A binder for this site on the PepSY domain-containing protein from Microvirga faced a mixed chemical problem. The target's strands and adjoining loops presented aromatic rings among acidic and basic side chains, so covering the nonpolar surface also meant accommodating charges of both signs.

Target sequence: MTEGLTAAELLQRAHTLSQRLEGAGIWNQIRLFREDGITVLARVPGEYWEIDLLEDGTTDVEVFRTAGDLEDESSIERLISEFGEKPKH

Starting minibinder, 70 residues: MILSDEAVPHVAELRRKSVKIWESPNAEEIYNELLMEVAEKVGGLSESFLQEKAEAFVRRRKRYLARKAQ

Backbone model:
């Protein structure tokens, strides 16, 4: 017999997660997109999160970057190149 | 950059529609069309965001179909 979560337990988990996010000042929403779970949406600078709390007790998290390529080594090289092109002064 | 207040309803609607097409034979084609419509409508969504959404749809659909087959 598979031990799963009831709808009430899923809702409680989603509420608890939402309250923790609210406490941290993180925008979030609870959505009912699928029959086997509850989704919590969150966004922070640079990222959009989709968190599925599923009936089998698992949590699926997907994080999507909302800025373009964020700072990496190539961005540093571009900065140096632009600065190395001495401004007229 | 935070996902804008204007974009959120459209991205959320995209997700709502996506779970309804998982069993469709053309699911990936349909999803990509919906994704591009959202990208055109709201603007400002990065290429990496769009690529990640498309890849996530494939992974999420695969997990759904596998779970359903159990």
């Amino acid at each position: 017999m598979t031990e799963g979560l009831t709808a009430a337990e899923l809702l409680q988990r989603a509420h608890t997660l939402s309250q923790r996010l609210e406490g941290a000042g993180i925008w979030n929403q609870i959505r009912l997109f699928r029959e086997d779970g509850i989704t919590v949406l969150a966004r922070v600078p640079g990222e959009y999160w989709e968190i599925d709390l599923l009936e089998d007790g698992t949590t699926d998290v997907e994080v999507f970057r909302t800025a373009g390529d964020l700072e990496d080594e190539s961005s540093i090289e571009r900065l140096i190149s632009e600065f190395g092109e001495k401004p007229k002064h | 950059m935070i996902l804008s207040d204007e974009a959120v309803p459209h991205v959320a609607e995209l997700r709502r529609k996506s779970v309804k097409i998982w069993e469709s034979p053309n699911a990936e084609e349909i999803y990509n069309e919906l994704l591009m419509e959202v990208a055109e409508k709201v603007g400002g969504l990065s290429e990496s965001f769009l690529q990640e959404k498309a890849e996530a749809f494939v992974r999420r659909r695969k997990r759904y179909l596998a779970r359903k087959a159990q």

Every structure and binding outcome described here was computed rather than measured. Each mutant was made from, and compared with, the best design up to that point, called the template.

## Mutant 1: positions 3 and 5

The first mutant changed L to P at position 3 and D to T at position 5. In the binder's opening loop, L3 had rested against target Y48 and T66 and made a backbone hydrogen bond to target R43, with which D5 in helix 1 formed a salt bridge.

Together, the mutations sharply lowered predicted affinity. No reliable bound arrangement emerged. Proline lacks a backbone NH and threonine lacks a charge, so both links to R43 may have suffered.

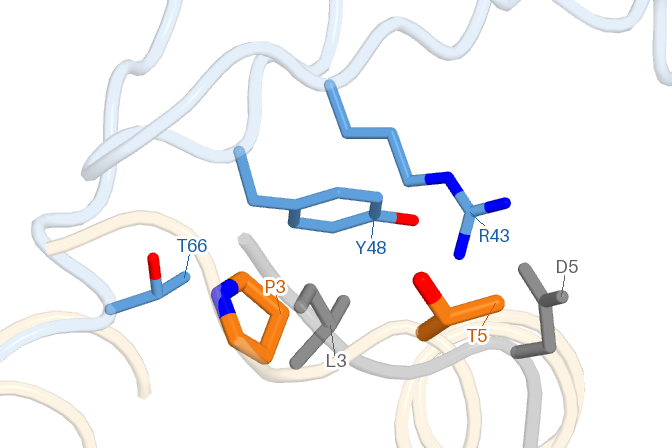
L to P at position 3 and D to T at position 5, overlaid on the template's pose, with old side chains gray, new ones orange and target R43, Y48 and T66 blue. Dashes in these pictures mark polar contacts in a single prediction; the description keeps to bonds found in a majority of the models.

## Mutant 2: positions 2 and 9

The mutations were I to Y at position 2 and P to E at position 9. Loop residue I2 had touched target R43 and V44, while P9 in helix 1 had no consistent partner.

Judged against the template, the pair conferred greatly improved predicted binding, and this mutant became the template. Y2 extended the packing to target P45, E9 formed a salt bridge with target R31, and binder A12 and R15 gained contacts with target F33 and E62, respectively. Removing a proline may also have steadied the helix, although neither mutation could be credited separately.

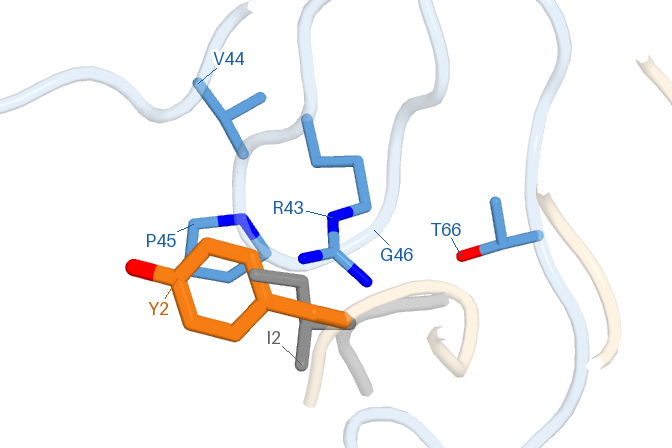
I to Y at position 2, beside target R43, V44 and P45.

## Mutant 3: positions 22, 52 and 53

This mutant combined W to F at position 22, E to Q at position 52 and K to M at position 53. W22 in helix 1 had leaned on target R34. In helix 3, E52 and K53 had both touched target F64, pairing with target R65 and E50, respectively.

Carrying these mutations, the binder formed a far weaker predicted interaction than the template. It could not be placed with confidence, perhaps reflecting the combined loss of a large ring and two charges.

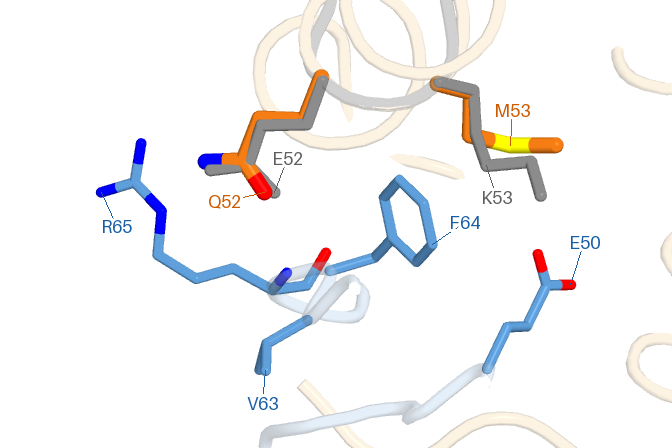
E to Q at position 52 and K to M at position 53, overlaid on the template's pose near target E50, F64 and R65.

## Mutant 4: positions 9, 15 and 53

The changes were E to L at position 9, R to K at position 15 and K to S at position 53. E9 had paired with target R31 and K53 with target E50. R15, in helix 1, had lain against target F33 and bridged to target E50, D52 and E62.

The modelled complex was likely much looser than the template's. No dependable pose was found, plausibly because several charge pairings were disturbed at once.

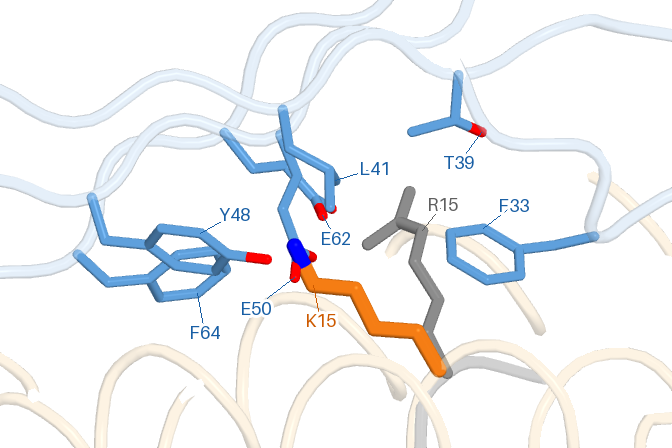
R to K at position 15, superimposed on the template's pose near target F33, E50 and E62.

## Mutant 5: positions 2 and 16

Y to T at position 2 came with R to F at position 16. Y2 had covered target R43, V44 and P45. R16 in helix 1 had touched target F33 and hydrogen-bonded to the backbone of target L32, close to the like charge of target R31.

These mutations cut predicted affinity steeply. The binding geometry was uncertain, but threonine probably could not span the surface that tyrosine had covered.

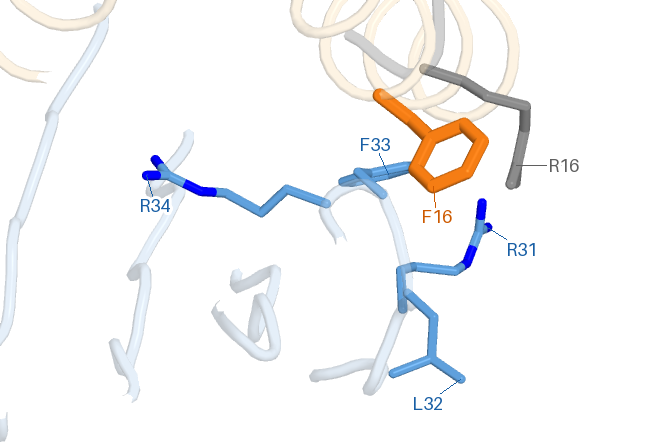
R to F at position 16, overlaid on the template's pose beside target R31, L32 and F33.

## Mutant 6: positions 48 and 63

Helix 3 received S to W at position 48 and R to P at position 63. S48 had only grazed target R65, whereas R63 had formed a salt bridge with target D60.

Relative to the template, the pair conferred greatly diminished predicted binding. No trustworthy complex emerged. Proline removed a charge and probably distorted the helix, though the bulky tryptophan could also have contributed.

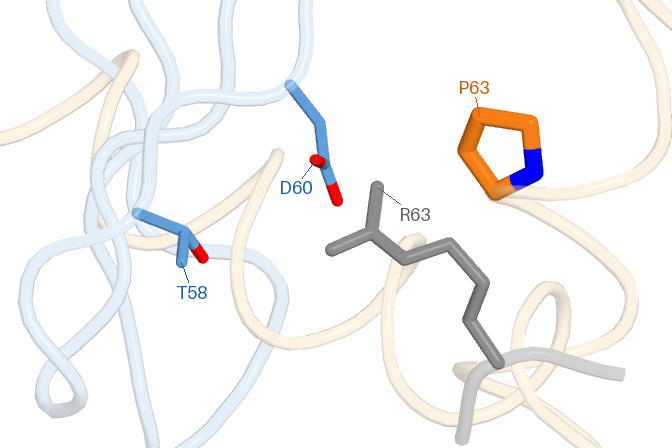
R to P at position 63, superimposed on the template's pose near target T58 and D60.

## Mutant 7: positions 1, 52 and 67

This mutant carried M to N at position 1, E to Y at position 52 and R to V at position 67. M1 had hydrogen-bonded to target G46, backbone to backbone, and E52 had engaged target F64 and R65. Late in helix 3, R67 had bonded to target D56 and T58, near target R34.

The binder's computed interaction with the target was far weaker than the template's. Its placement was unresolved, so the loss of two salt bridges along helix 3 was only a possible cause.

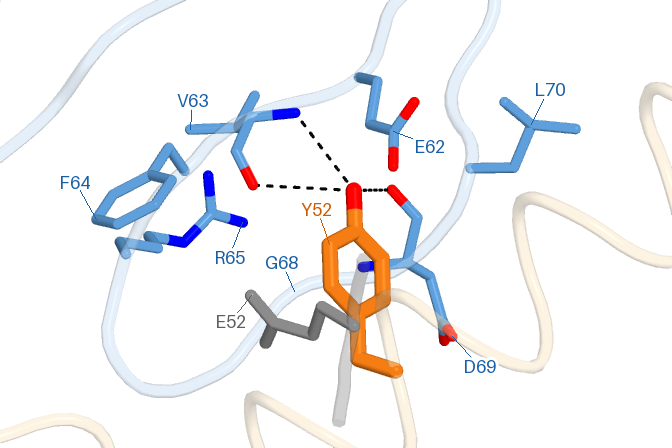
E to Y at position 52, near target E62, F64 and R65.

## Mutant 8: positions 2, 12 and 52

The mutations were Y to Q at position 2, A to K at position 12 and E to M at position 52. Y2 had lain along target R43 to P45, A12 in helix 1 against target F33, and E52 against target F64 and R65.

The complex was predicted to be much looser than the template's, and no convincing pose was obtained. Lysine may have been too long for alanine's place, but its effect could not be separated from the others.

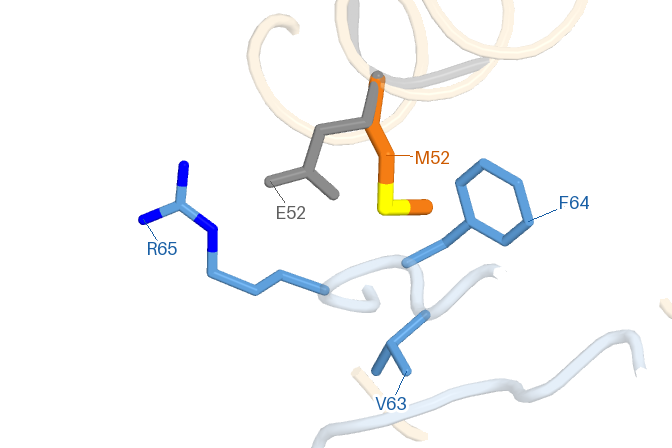
E to M at position 52, overlaid on the template's pose beside target V63, F64 and R65.

## Mutant 9: positions 2, 16 and 49

Y to K at position 2 was joined by R to F at position 16 and F to L at position 49. Y2 had contacted target R43 to P45, and R16 target L32 and F33. F49 in helix 3 had nestled among target Y48, F64, R65 and T66.

The effect was a large fall in predicted affinity, with no reliable geometry to inspect. A positive charge beside R43 and the loss of aromatic packing were both plausible causes.

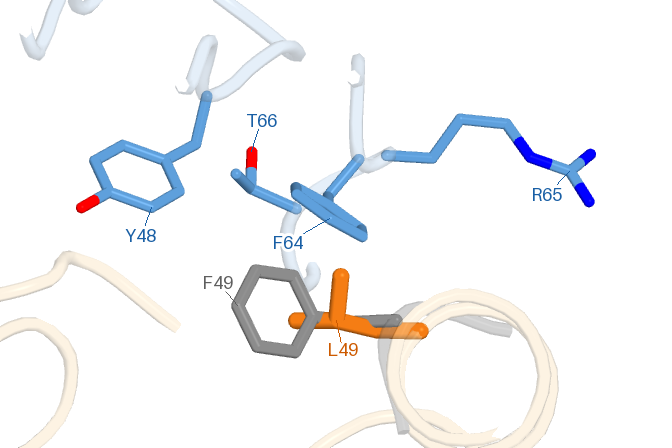
F to L at position 49, superimposed on the template's pose among target Y48, F64, R65 and T66.

## Mutant 10: positions 3 and 53

This mutant paired L to F at position 3 with K to I at position 53. L3 had contacted target R43, Y48 and T66, and K53 target E50 and F64.

Judged against the template, the mutations conferred much poorer predicted binding. F3 kept the same partners, and I53 still touched F64 but lost the salt bridge. The binder also shifted, separating its R15 from target E62 and its F49 from target Y48, which suggested that at least one new shape fitted poorly.

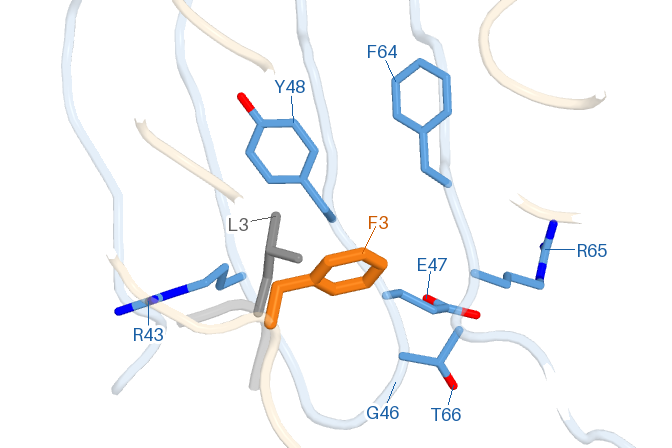
L to F at position 3, beside target R43, Y48 and T66.

## Mutant 11: position 15

R to K at position 15 was made alone. The arginine had rested on target F33 while pairing with target E50, D52 and E62.

Carrying lysine, the binder formed a far weaker predicted interaction than the template. K15 retained F33, E50 and D52 but missed E62. Binder E52 also lost its salt bridge to target R65, while binder R67 gained one to target D36. Charge alone appeared insufficient, perhaps because arginine's broad, flat guanidinium group better suited a ring surrounded by carboxylates.

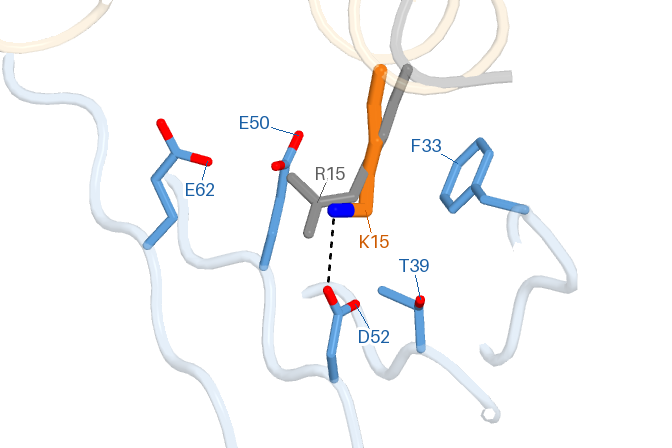
R to K at position 15, among target F33, E50, D52 and E62.

## Mutant 12: positions 16 and 46

The changes were R to W at position 16 and S to L at position 46. R16 had engaged target L32 and F33, while S46, in the loop before helix 3, had brushed target R65 and A67.

The modelled complex was likely far looser than the template's, and its arrangement was uncertain. An aromatic residue at position 16 may have crowded F33, although none was tested alone.

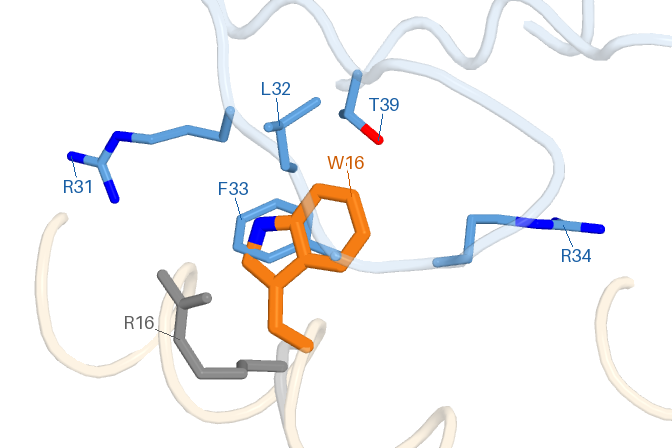
R to W at position 16, overlaid on the template's pose near target R31, L32, F33 and R34.

## Mutant 13: position 11

The single mutation was V to L at position 11, a helix 1 site that had touched target Y48.

It raised predicted affinity, and the mutant became the template. L11 kept the same partner, while binder F49 lost contact with Y48 and binder E52 stopped packing against target R65. The longer side chain may have covered the ring better, but the contacts alone did not explain the gain.

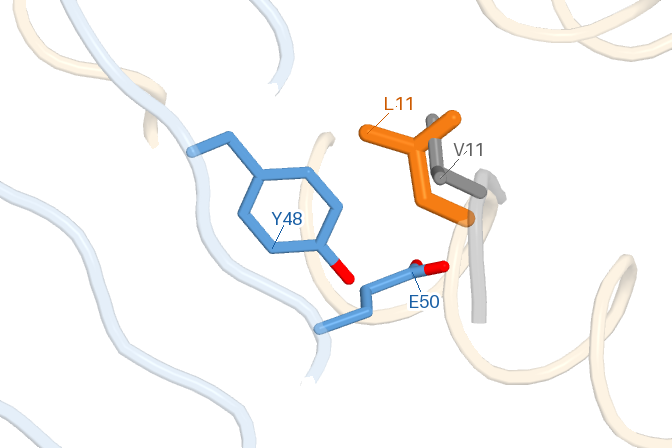
V to L at position 11, beside target Y48 and E50.

## Mutant 14: positions 46 and 56

S to M at position 46 accompanied A to N at position 56. S46 had skimmed target A67, and A56 in helix 3 had sat against target F64.

Compared with the template, the pair conferred diminished predicted binding. M46 remained peripheral, and N56 traded F64 for a hydrogen bond to target E62. Contacts moved elsewhere too, with F64 meeting binder L11 and leaving binder E52. A larger polar residue may have unsettled the packing around this ring.

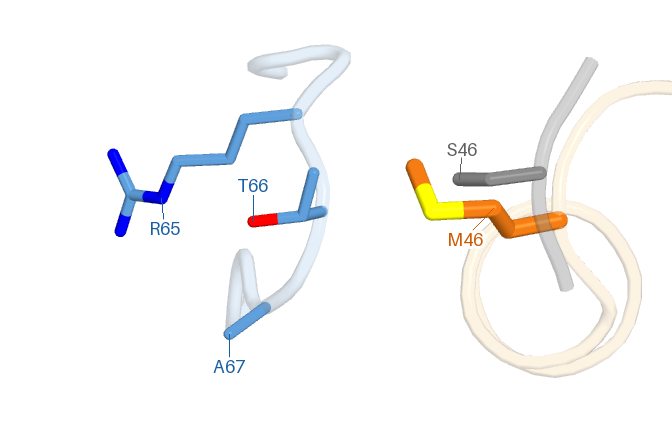
S to M at position 46, near target R65, T66 and A67.

## Mutant 15: positions 16, 52 and 53

This mutant combined R to I at position 16, E to Q at position 52 and K to H at position 53. R16 had touched target F33. E52 and K53 had both met target F64, the former bonding to the backbone of target R65 and the latter pairing with target E50.

With these mutations, the binder formed a stronger predicted interaction and became the template. All three ring contacts survived, and Q52 kept the hydrogen bond while also packing against R65. H53 made no salt bridge, and target E62 switched from binder R15 and R60 to binder R59. The three original charges thus seemed dispensable in this combination.

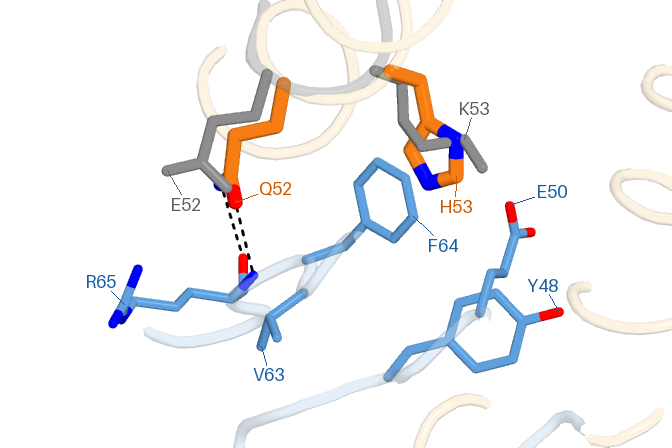
E to Q at position 52 and K to H at position 53, near target E50, F64 and R65.

## Mutant 16: positions 1 and 22

The mutations were M to Q at position 1 and W to F at position 22. M1 had bonded to the backbone of target G46, and W22 had rested on target R34.

The modelled complex was likely about as tight as before, so the template was retained. Q1 preserved the bond, as suited a contact made through the main chain. F22 scarcely reached R34, but binder V19 now packed there, possibly compensating.

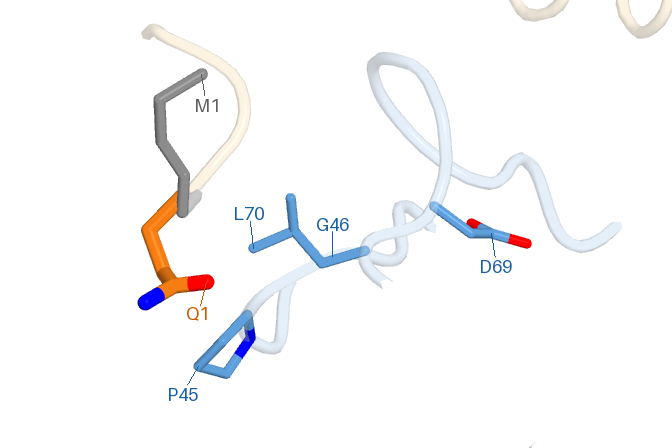
M to Q at position 1, near target P45 and G46.

## Mutant 17: position 16

I to R at position 16 restored the starting residue where isoleucine had touched target F33.

This left predicted affinity essentially unchanged, and the template kept I16. Arginine also lay against F33, despite the nearby positive charge of target R31, and binder V19 joined it on the ring. The gain in mutant 15 therefore probably came from Q52, H53 or both.

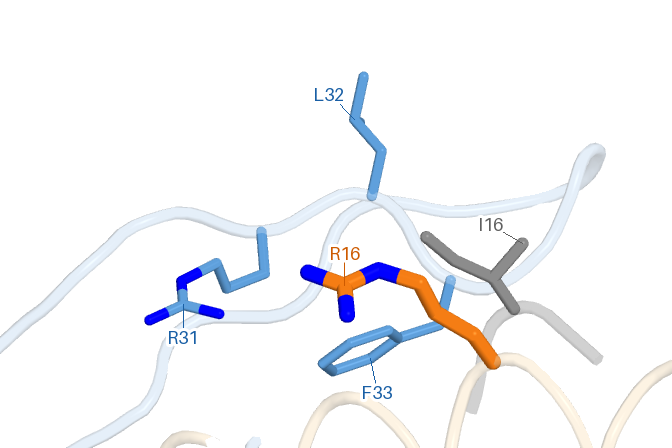
I to R at position 16, beside target R31, L32 and F33.

## Mutant 18: position 8

V to Q at position 8 altered a helix 1 residue that had fitted among target W27, R43 and Y48.

Judged against the template, the mutation conferred weaker predicted binding. Q8 kept both rings but lost R43, and binder E9 lost its salt bridge to target R31, although binder S4 gained a backbone hydrogen bond to R43. A compact nonpolar side chain probably suited this spot better than a long amide.

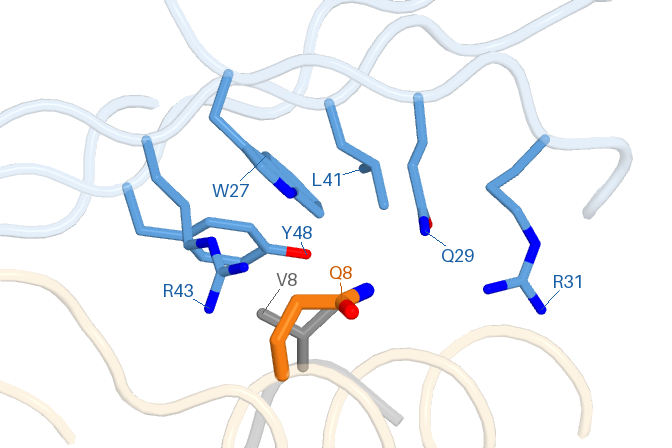
V to Q at position 8, among target W27, R31, R43 and Y48.

## The resulting design and the target's preferences

Mutant 15 was the best design overall, with far better predicted binding than the start. It carried Y2 and E9 from mutant 2, L11 from mutant 13, and its own I16, Q52 and H53.

Final sequence: MYLSDEAVEHLAELRIKSVKIWESPNAEEIYNELLMEVAEKVGGLSESFLQQHAEAFVRRRKRYLARKAQ

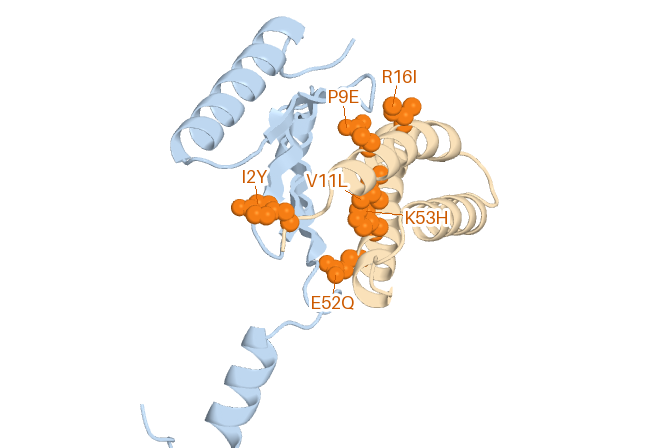
The whole final complex, with the target pale blue, the binder pale orange and side chains that differ from the start as orange spheres.

The predictions favored nonpolar cover for the target's rings, bordered by complementary charges. Single mutations gave the clearest guidance, all in binder helix 1: arginine over lysine at position 15, facing target F33, E50 and D52; leucine over valine at position 11, on target Y48; and valine over glutamine at position 8. Position 16 accepted isoleucine or arginine.

Combined mutations supported binder Y2 along target R43 to P45, binder E9 opposite target R31, and binder Q52 and H53 against target F64. The best model also retained the binder's hydrophobic L3 and F49, small A12 and A56, acidic D5, and helix 3 arginines at 59, 60, 63 and 67 facing the target's acidic residues, though none was tested alone. Binder positions 1 and 22 tolerated glutamine and phenylalanine together.

The predictions disfavored binders with proline at position 3 or 63, an aromatic ring at 16, larger polar residues at 12 or 56, or threonine, glutamine or lysine in place of Y2. Each of those mutations came with others, so these cautions were less certain than the preferences at positions 8, 11 and 15.